Researcher: The target is NIF3, the NGG1p interacting factor from Moraxella: MYFQTYKIVAYIPEDALEKVKNAMFDAGAGHFGKYSHCSWQTLGRGQFKPLEGANPTVGTIGEVCEVSEWKVEMIVPENKLYDVVRAYKEAHPYEVPAYEVFQTVDVEDDW

The starting minibinder has 89 residues: MKMTLREQRRRIKRLVKELREKLREEAAKLPTLEARMRHPVIGVEPAPELGPDWFVVQIARRDENGKLVETSETMKAEAAEAFLEEMLQ

A model of the two together, with the target as the first chain:
């Protein structure tokens, strides 16, 4: 693999799950050897409390809101990382969707 | 003094790591996602079909229209080292 590998962790509501995943795959995420569309996901409960000045899509200012959402993980090569983040944001129903990006360590160094 | 193939590979790996860190630091200073996307990233891998001391060096960046532009060159270890050292300056 020529480029540094990253892991992106995304948080997606059920009704946008496939749309957002496909946008991320199309942008270059989830490629591992001869496999494409590689991802892992776990259904869970997210929470947040919107503060004064927020325009929440879901929830009430000043109150903790809990939602069912999918935590989705995909690998992404460095040369595609910004495309994948952009695709995630554009496809996601929220104006400011949460995500994290982690640099991976290459354990198998066979050169 | 001559370096062994193993020593050359180790030095190239170190230079690649240093260059990746430099490029990421430079990109992080840029004010917008668009500017960061245009900043180059580097990929390096052996090319054993050409010989044990051959490498592929790839630079990827985005042009002003956001289109991915990748260049790829095959180099012997000494040329790869010189290229990486020049980019680190």
């Amino acid at each position: 693999m020529y480029f540094q590998t990253y892991k992106i962790v995304a948080y997606i509501p059920e009704d946008a799950l496939e749309k957002v995943k496909n946008a991320m795959f199309d942008a270059g995420a989830g490629h591992f050897g001869k496999y494409s569309h590689c991802s892992w996901q776990t259904l869970g409960r997210g929470q947040f409390k919107p503060l004064e000045g927020a325009n929440p899509t879901v929830g009430t200012i000043g109150e903790v809101c809990e939602v069912s959402e999918w935590k989705v993980e995909m690998i992404v090569p460095e040369n595609k990382l910004y495309d994948v983040v952009r695709a995630y944001k554009e496809a996601h129903p929220y104006e400011v969707p949460a995500y994290e990006v982690f640099q991976t360590v290459d354990v198998e160094d066979d050169w | 003094m001559k370096m062994t193939l193993r020593e050359q590979r180790r030095r190239i790996k170190r230079l690649v790591k240093e260059l990746r860190e430099k490029l990421r630091e430079e990109a992080a200073k840029l004010p917008t996602l668009e500017a960061r996307m245009r900043h180059p990233v580097i990929g390096v891998e052996p090319a054993p079909e050409l010989g044990p001391d051959w490498f592929v060096v790839q630079i990827a960046r985005r042009d002003e229209n956001g289109k991915l532009v990748e260049t790829s060159e095959t180099m012997k270890a000494e040329a790869a080292e010189a290229f990486l050292e020049e980019m680190l300056q």

Where do they meet?

Modeller: Binder helix 1 touches the target's D109 and W111, along with Y2, Q4, Y6 and E78. Helix 2 rests on target Y82. The binder's strands cover target M1 to F3, W111 and part of the helix beginning at E78. All structures and binding outcomes here are computed predictions, not measurements.

Researcher: Call the best design so far the parent. What does the binder swap L33W do?

Modeller: L33, in helix 2, lies against target Y82. The variant comes out far ahead in the prediction and becomes the parent. Tryptophan keeps Y82 and reaches target V85 and K89, probably because its broad ring covers more of that helix. Binder M37 gains target L81 and V85, while binder E34 gains Y82 and R36 loses it.

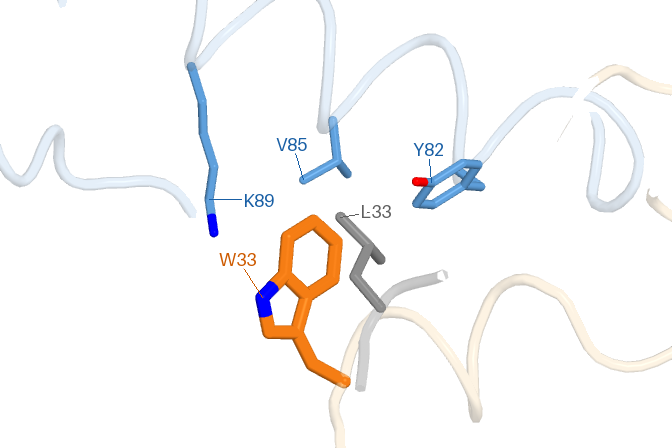
L33W beside target Y82, V85 and K89, with the old side chain gray, the new one orange and target residues blue. Each close-up shows one of several predicted models, with close polar atoms joined by dashes; only those that persist from model to model count as bonds in the text.

Researcher: And E34K/F55M/A60S?

Modeller: E34 touches target Y82; in strand 2, F55 meets target W111, and A60 meets F3 and N79. This variant is inferior by the score. M55 keeps W111, but K34 only grazes Y82, S60 loses N79, and helix 2 packing thins elsewhere. No single swap can be blamed.

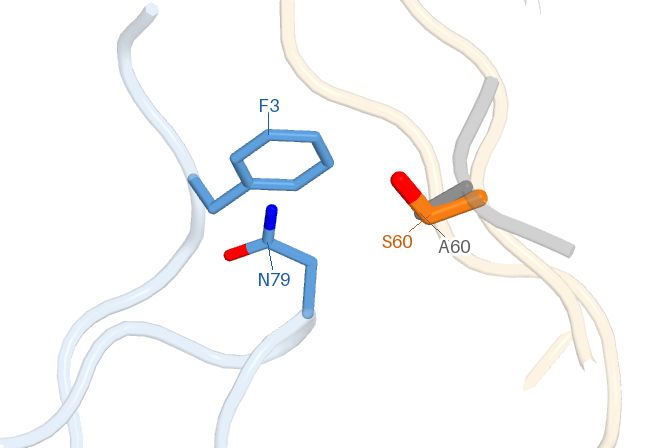
A60S with target F3 and N79.

Researcher: What about E81I?

Modeller: Binder E81, in helix 3, has no lasting target contact. The prediction is about level, so the parent stays. Isoleucine finds no partner either, which may explain the indifference.

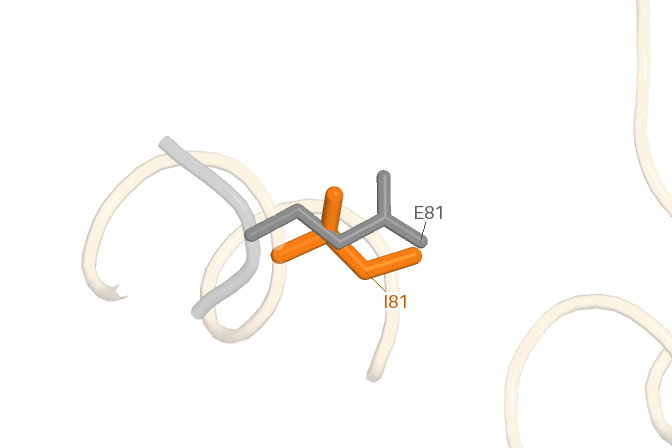
E81I, with no target residue near enough to draw.

Researcher: How does M37P fare?

Modeller: M37 sits against target L81, Y82 and V85. The variant falls far behind in the prediction. Proline retains only Y82, while binder R38 loses Y82 and A60 loses target N79. Proline's short reach and tendency to distort helices are plausible causes.

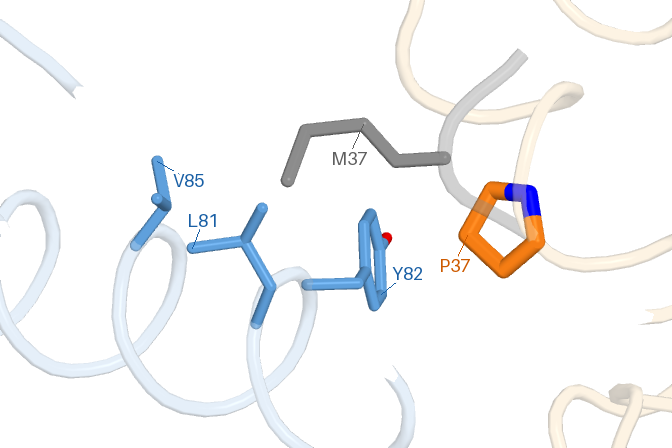
M37P against target L81, Y82 and V85.

Researcher: What happens with Q58E?

Modeller: Q58, in strand 2, contacts target Y2 and F3. The score is essentially unchanged, and the swap is not kept. Glutamate holds both contacts and adds a hydrogen bond to Y2, with no evident benefit.

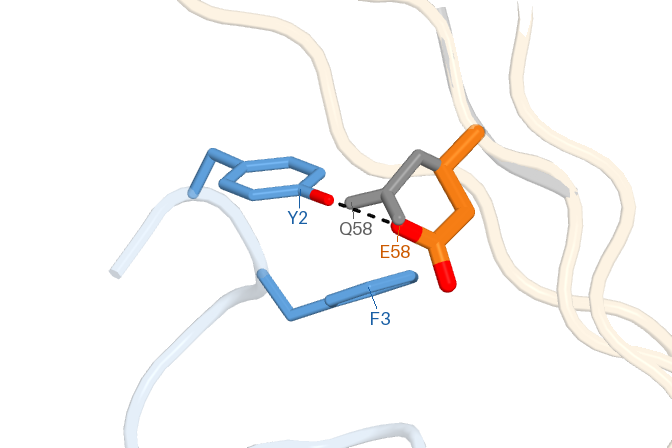
Q58E near target Y2 and F3.

Researcher: And A60M?

Modeller: The alanine nestles against target F3 and N79. By the score, this variant is far inferior. Methionine still touches both, but binder W33 loses target K89, M37 loses V85, and R38 loses its hydrogen bond to Y82. The extra bulk may shift how helix 2 sits.

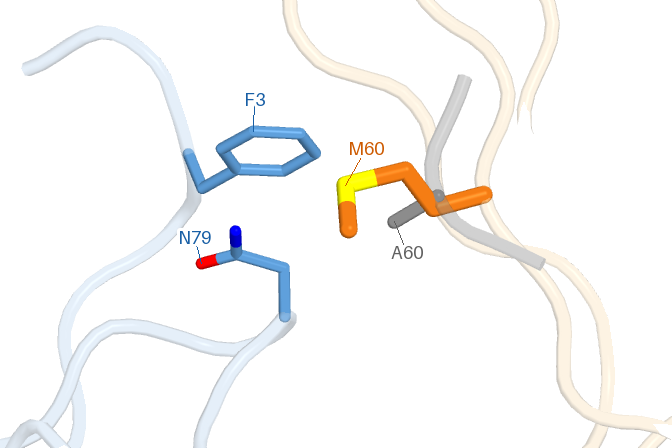
A60M beside target F3 and N79.

Researcher: What of R24K/F55P/A60E?

Modeller: R24, in helix 1, hydrogen-bonds to target Q4 and Y6 and forms a salt bridge with E78. Binder F55 touches target W111, and A60 touches F3 and N79. The combination comes out far behind, and the binder cannot be placed reliably. A shorter side chain at 24, proline in a strand or a charge beside F3 could each contribute.

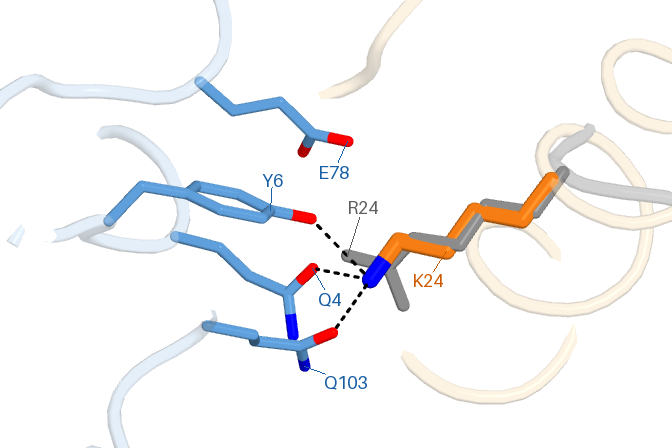
R24K with target Q4, Y6, E78 and Q103.

Researcher: How about I12R?

Modeller: I12, in helix 1, leans on target W111. The variant is inferior by the score. Arginine scarcely reaches that ring, although binder V44 now touches it. A compact hydrophobic side chain probably suits this spot better than a flexible, charged one.

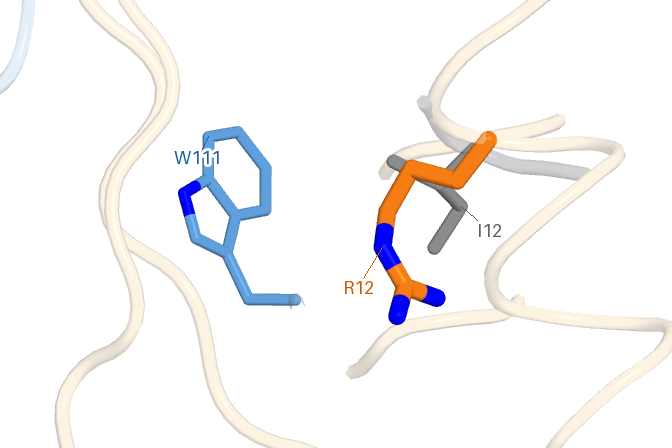
I12R next to target W111.

Researcher: What does M37L/R62Y/A80V do?

Modeller: M37 covers target L81, Y82 and V85. R62, in strand 2, hydrogen-bonds to the backbone of target N79, touches Y82 and forms a salt bridge with D83. Binder A80, in helix 3, makes no stable target contact. The variant is superior by the score and becomes the parent, with all three swaps carried forward.

L37 keeps methionine's partners, Y62 trades the salt bridge for packing against D83 while keeping the rest, and V80 stays off the interface. Less flexible leucine might fit the patch better, but the contacts do not explain the gain.

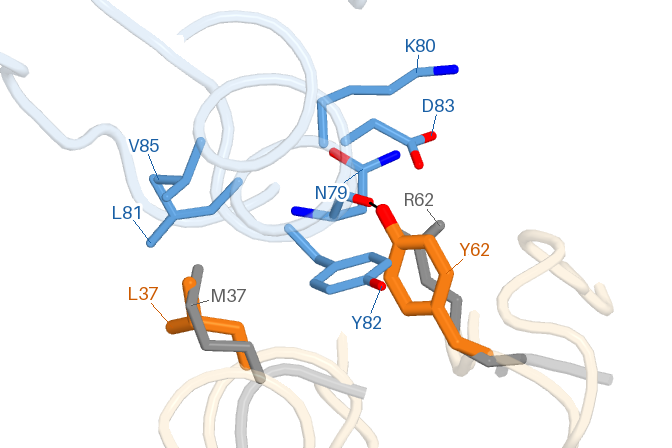
R62Y and M37L along target N79 to D83 and V85.

Researcher: And R24Y/G43W/G66W?

Modeller: In this parent, R24 hydrogen-bonds to target Q4. G43, in strand 1, skims target Y2 and F3; G66, in strand 3, skims target Y82 and D83. The prediction puts the variant far behind, with no dependable binding arrangement. Large rings may not fit where the glycines sit, and losing the arginine may also matter.

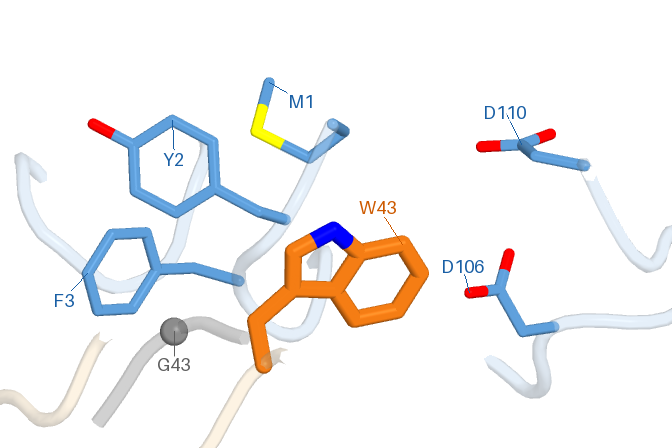
G43W among target M1, Y2, F3, D106 and D110.

Researcher: What about R24H/E34G/S72V?

Modeller: R24 bonds to target Q4, E34 rests on target Y82, and S72, in strand 3, has no regular target partner. This one is far inferior by the score. H24 instead touches and hydrogen-bonds to target E78, while neither G34 nor V72 holds a contact. Glycine may also loosen helix 2, though the effects cannot be separated.

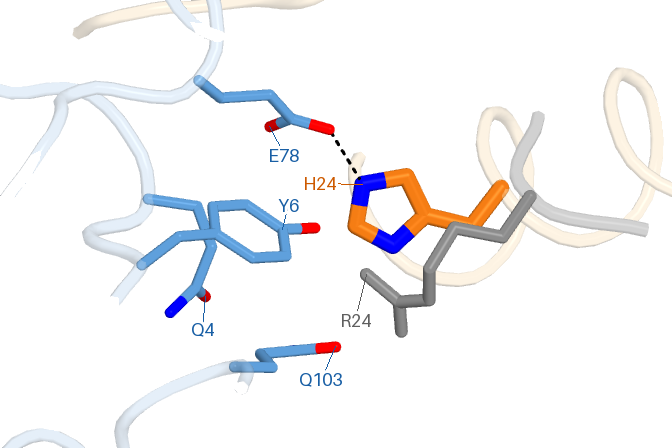
R24H near target Q4, Y6, E78 and Q103.

Researcher: How does R24A/R38T/E70D compare?

Modeller: Each old residue hydrogen-bonds to the target: R24 to Q4, R38 to Y82, which it also lies against, and E70, in strand 3, to N79. The variant lands far behind in the prediction. Its placement is too uncertain to assign contacts; the shorter replacements may fail to reach those partners.

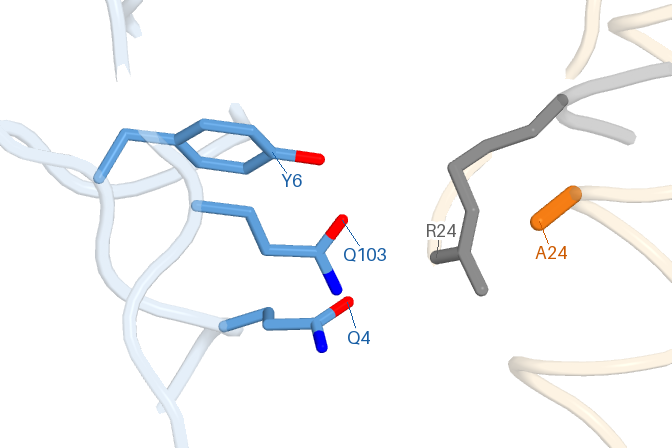
R24A with target Q4, Y6 and Q103.

Researcher: And W33L/L37A/N65D?

Modeller: W33 spans target Y82, V85, R86 and K89, and L37 covers target L81, Y82 and V85. N65, in a binder loop, has no persistent contact. The variant comes out behind. L33 and A37 keep only Y82, D65 stays unengaged, and binder R38 loses Y82. Binder R24 switches from target Q4 to Y6 and Q103, and Y62 gains a hydrogen bond to target D83's backbone. Reduced coverage of the target helix seems the likeliest cause.

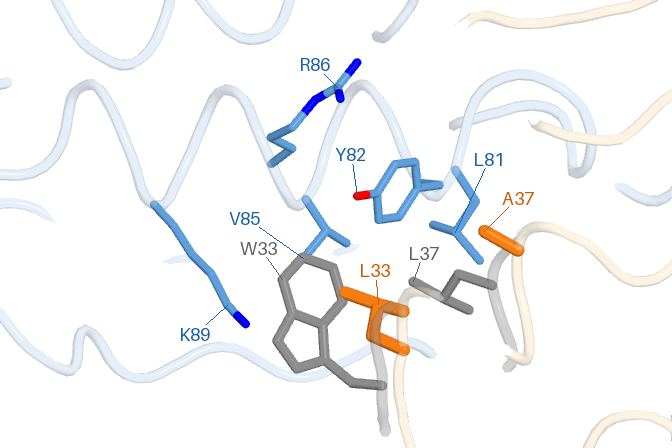
W33L and L37A facing target L81, Y82, V85, R86 and K89.

Researcher: What happens with R20I?

Modeller: R20, in helix 1, lies against target Q4. The score rates the variant far inferior, and no trustworthy complex emerges. Branched, nonpolar isoleucine may suit this polar neighbor poorly, though that contact hardly explains so large a drop.

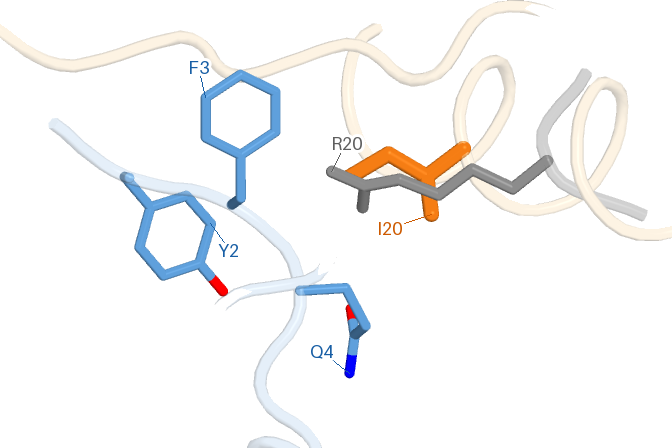
R20I beside target Y2, F3 and Q4.

Researcher: How about Q58V?

Modeller: Here Q58 touches target F3. The variant roughly ties with the parent, which stays. Valine contacts target Y2 as well as F3, suggesting that this position accepts varied chemistry.

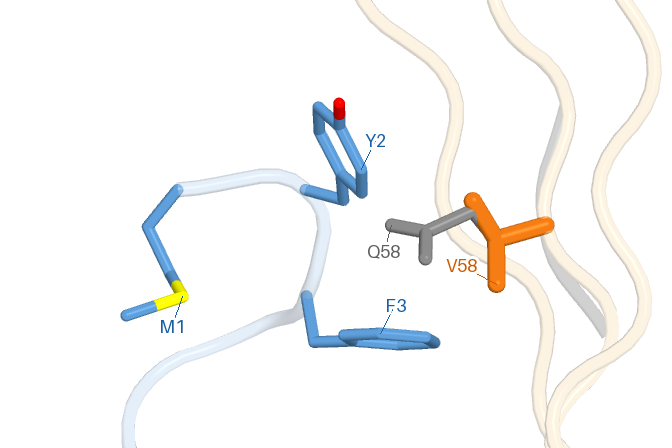
Q58V with target M1, Y2 and F3.

Researcher: And Y62R?

Modeller: Y62 hydrogen-bonds to target N79's backbone and rests on Y82 and D83. The reversal is about even in the prediction, so tyrosine stays. Arginine keeps the backbone bond and Y82 and restores the D83 salt bridge. The earlier gain therefore probably owes more to M37L or A80V, of which only position 37 contacts the target.

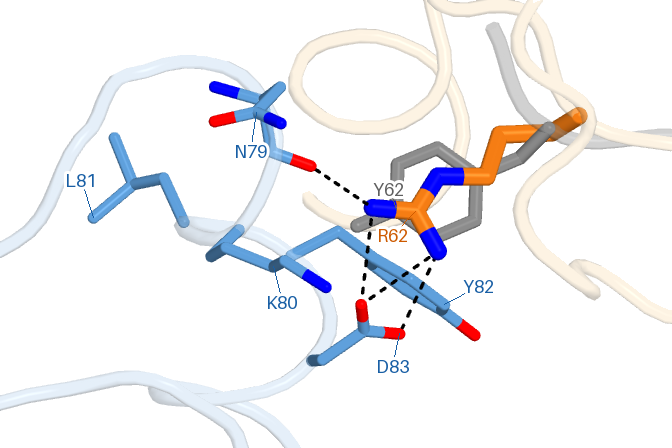
Y62R alongside target N79 to D83.

Researcher: Which design is best overall?

Modeller: L33W/M37L/R62Y/A80V, which is far superior to the start by the score and has a confidently predicted interface: MKMTLREQRRRIKRLVKELREKLREEAAKLPTWEARLRHPVIGVEPAPELGPDWFVVQIARYDENGKLVETSETMKAEAVEAFLEEMLQ

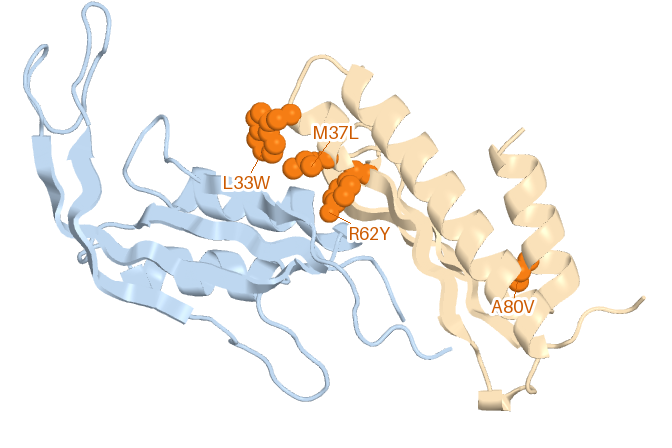
The whole final complex, with the target pale blue, the binder pale orange and side chains that differ from the start as orange spheres.

Researcher: What does this target want from a binder?

Modeller: The predictions favor broad hydrophobic coverage of the target helix around Y82 and V85. Tryptophan at binder position 33 has the clearest support, accompanied by leucine at 37, with E34 and R38 also meeting Y82.

Elsewhere on the binder, they favor hydrophobic I12 against target W111, small alanine at 60 against target F3 and N79, and arginine at 20 beside target Q4. Binder R24 and F55 look worth keeping, although they change only alongside other swaps. Position 62 takes tyrosine or arginine, either bonding to target N79's backbone, and 58 accepts glutamine, glutamate or valine.

They disfavor proline at 37, methionine's bulk at 60, arginine at 12 and isoleucine at 20. Combinations that shrink the helix 2 side chains or put tryptophans at 43 and 66 also fare poorly.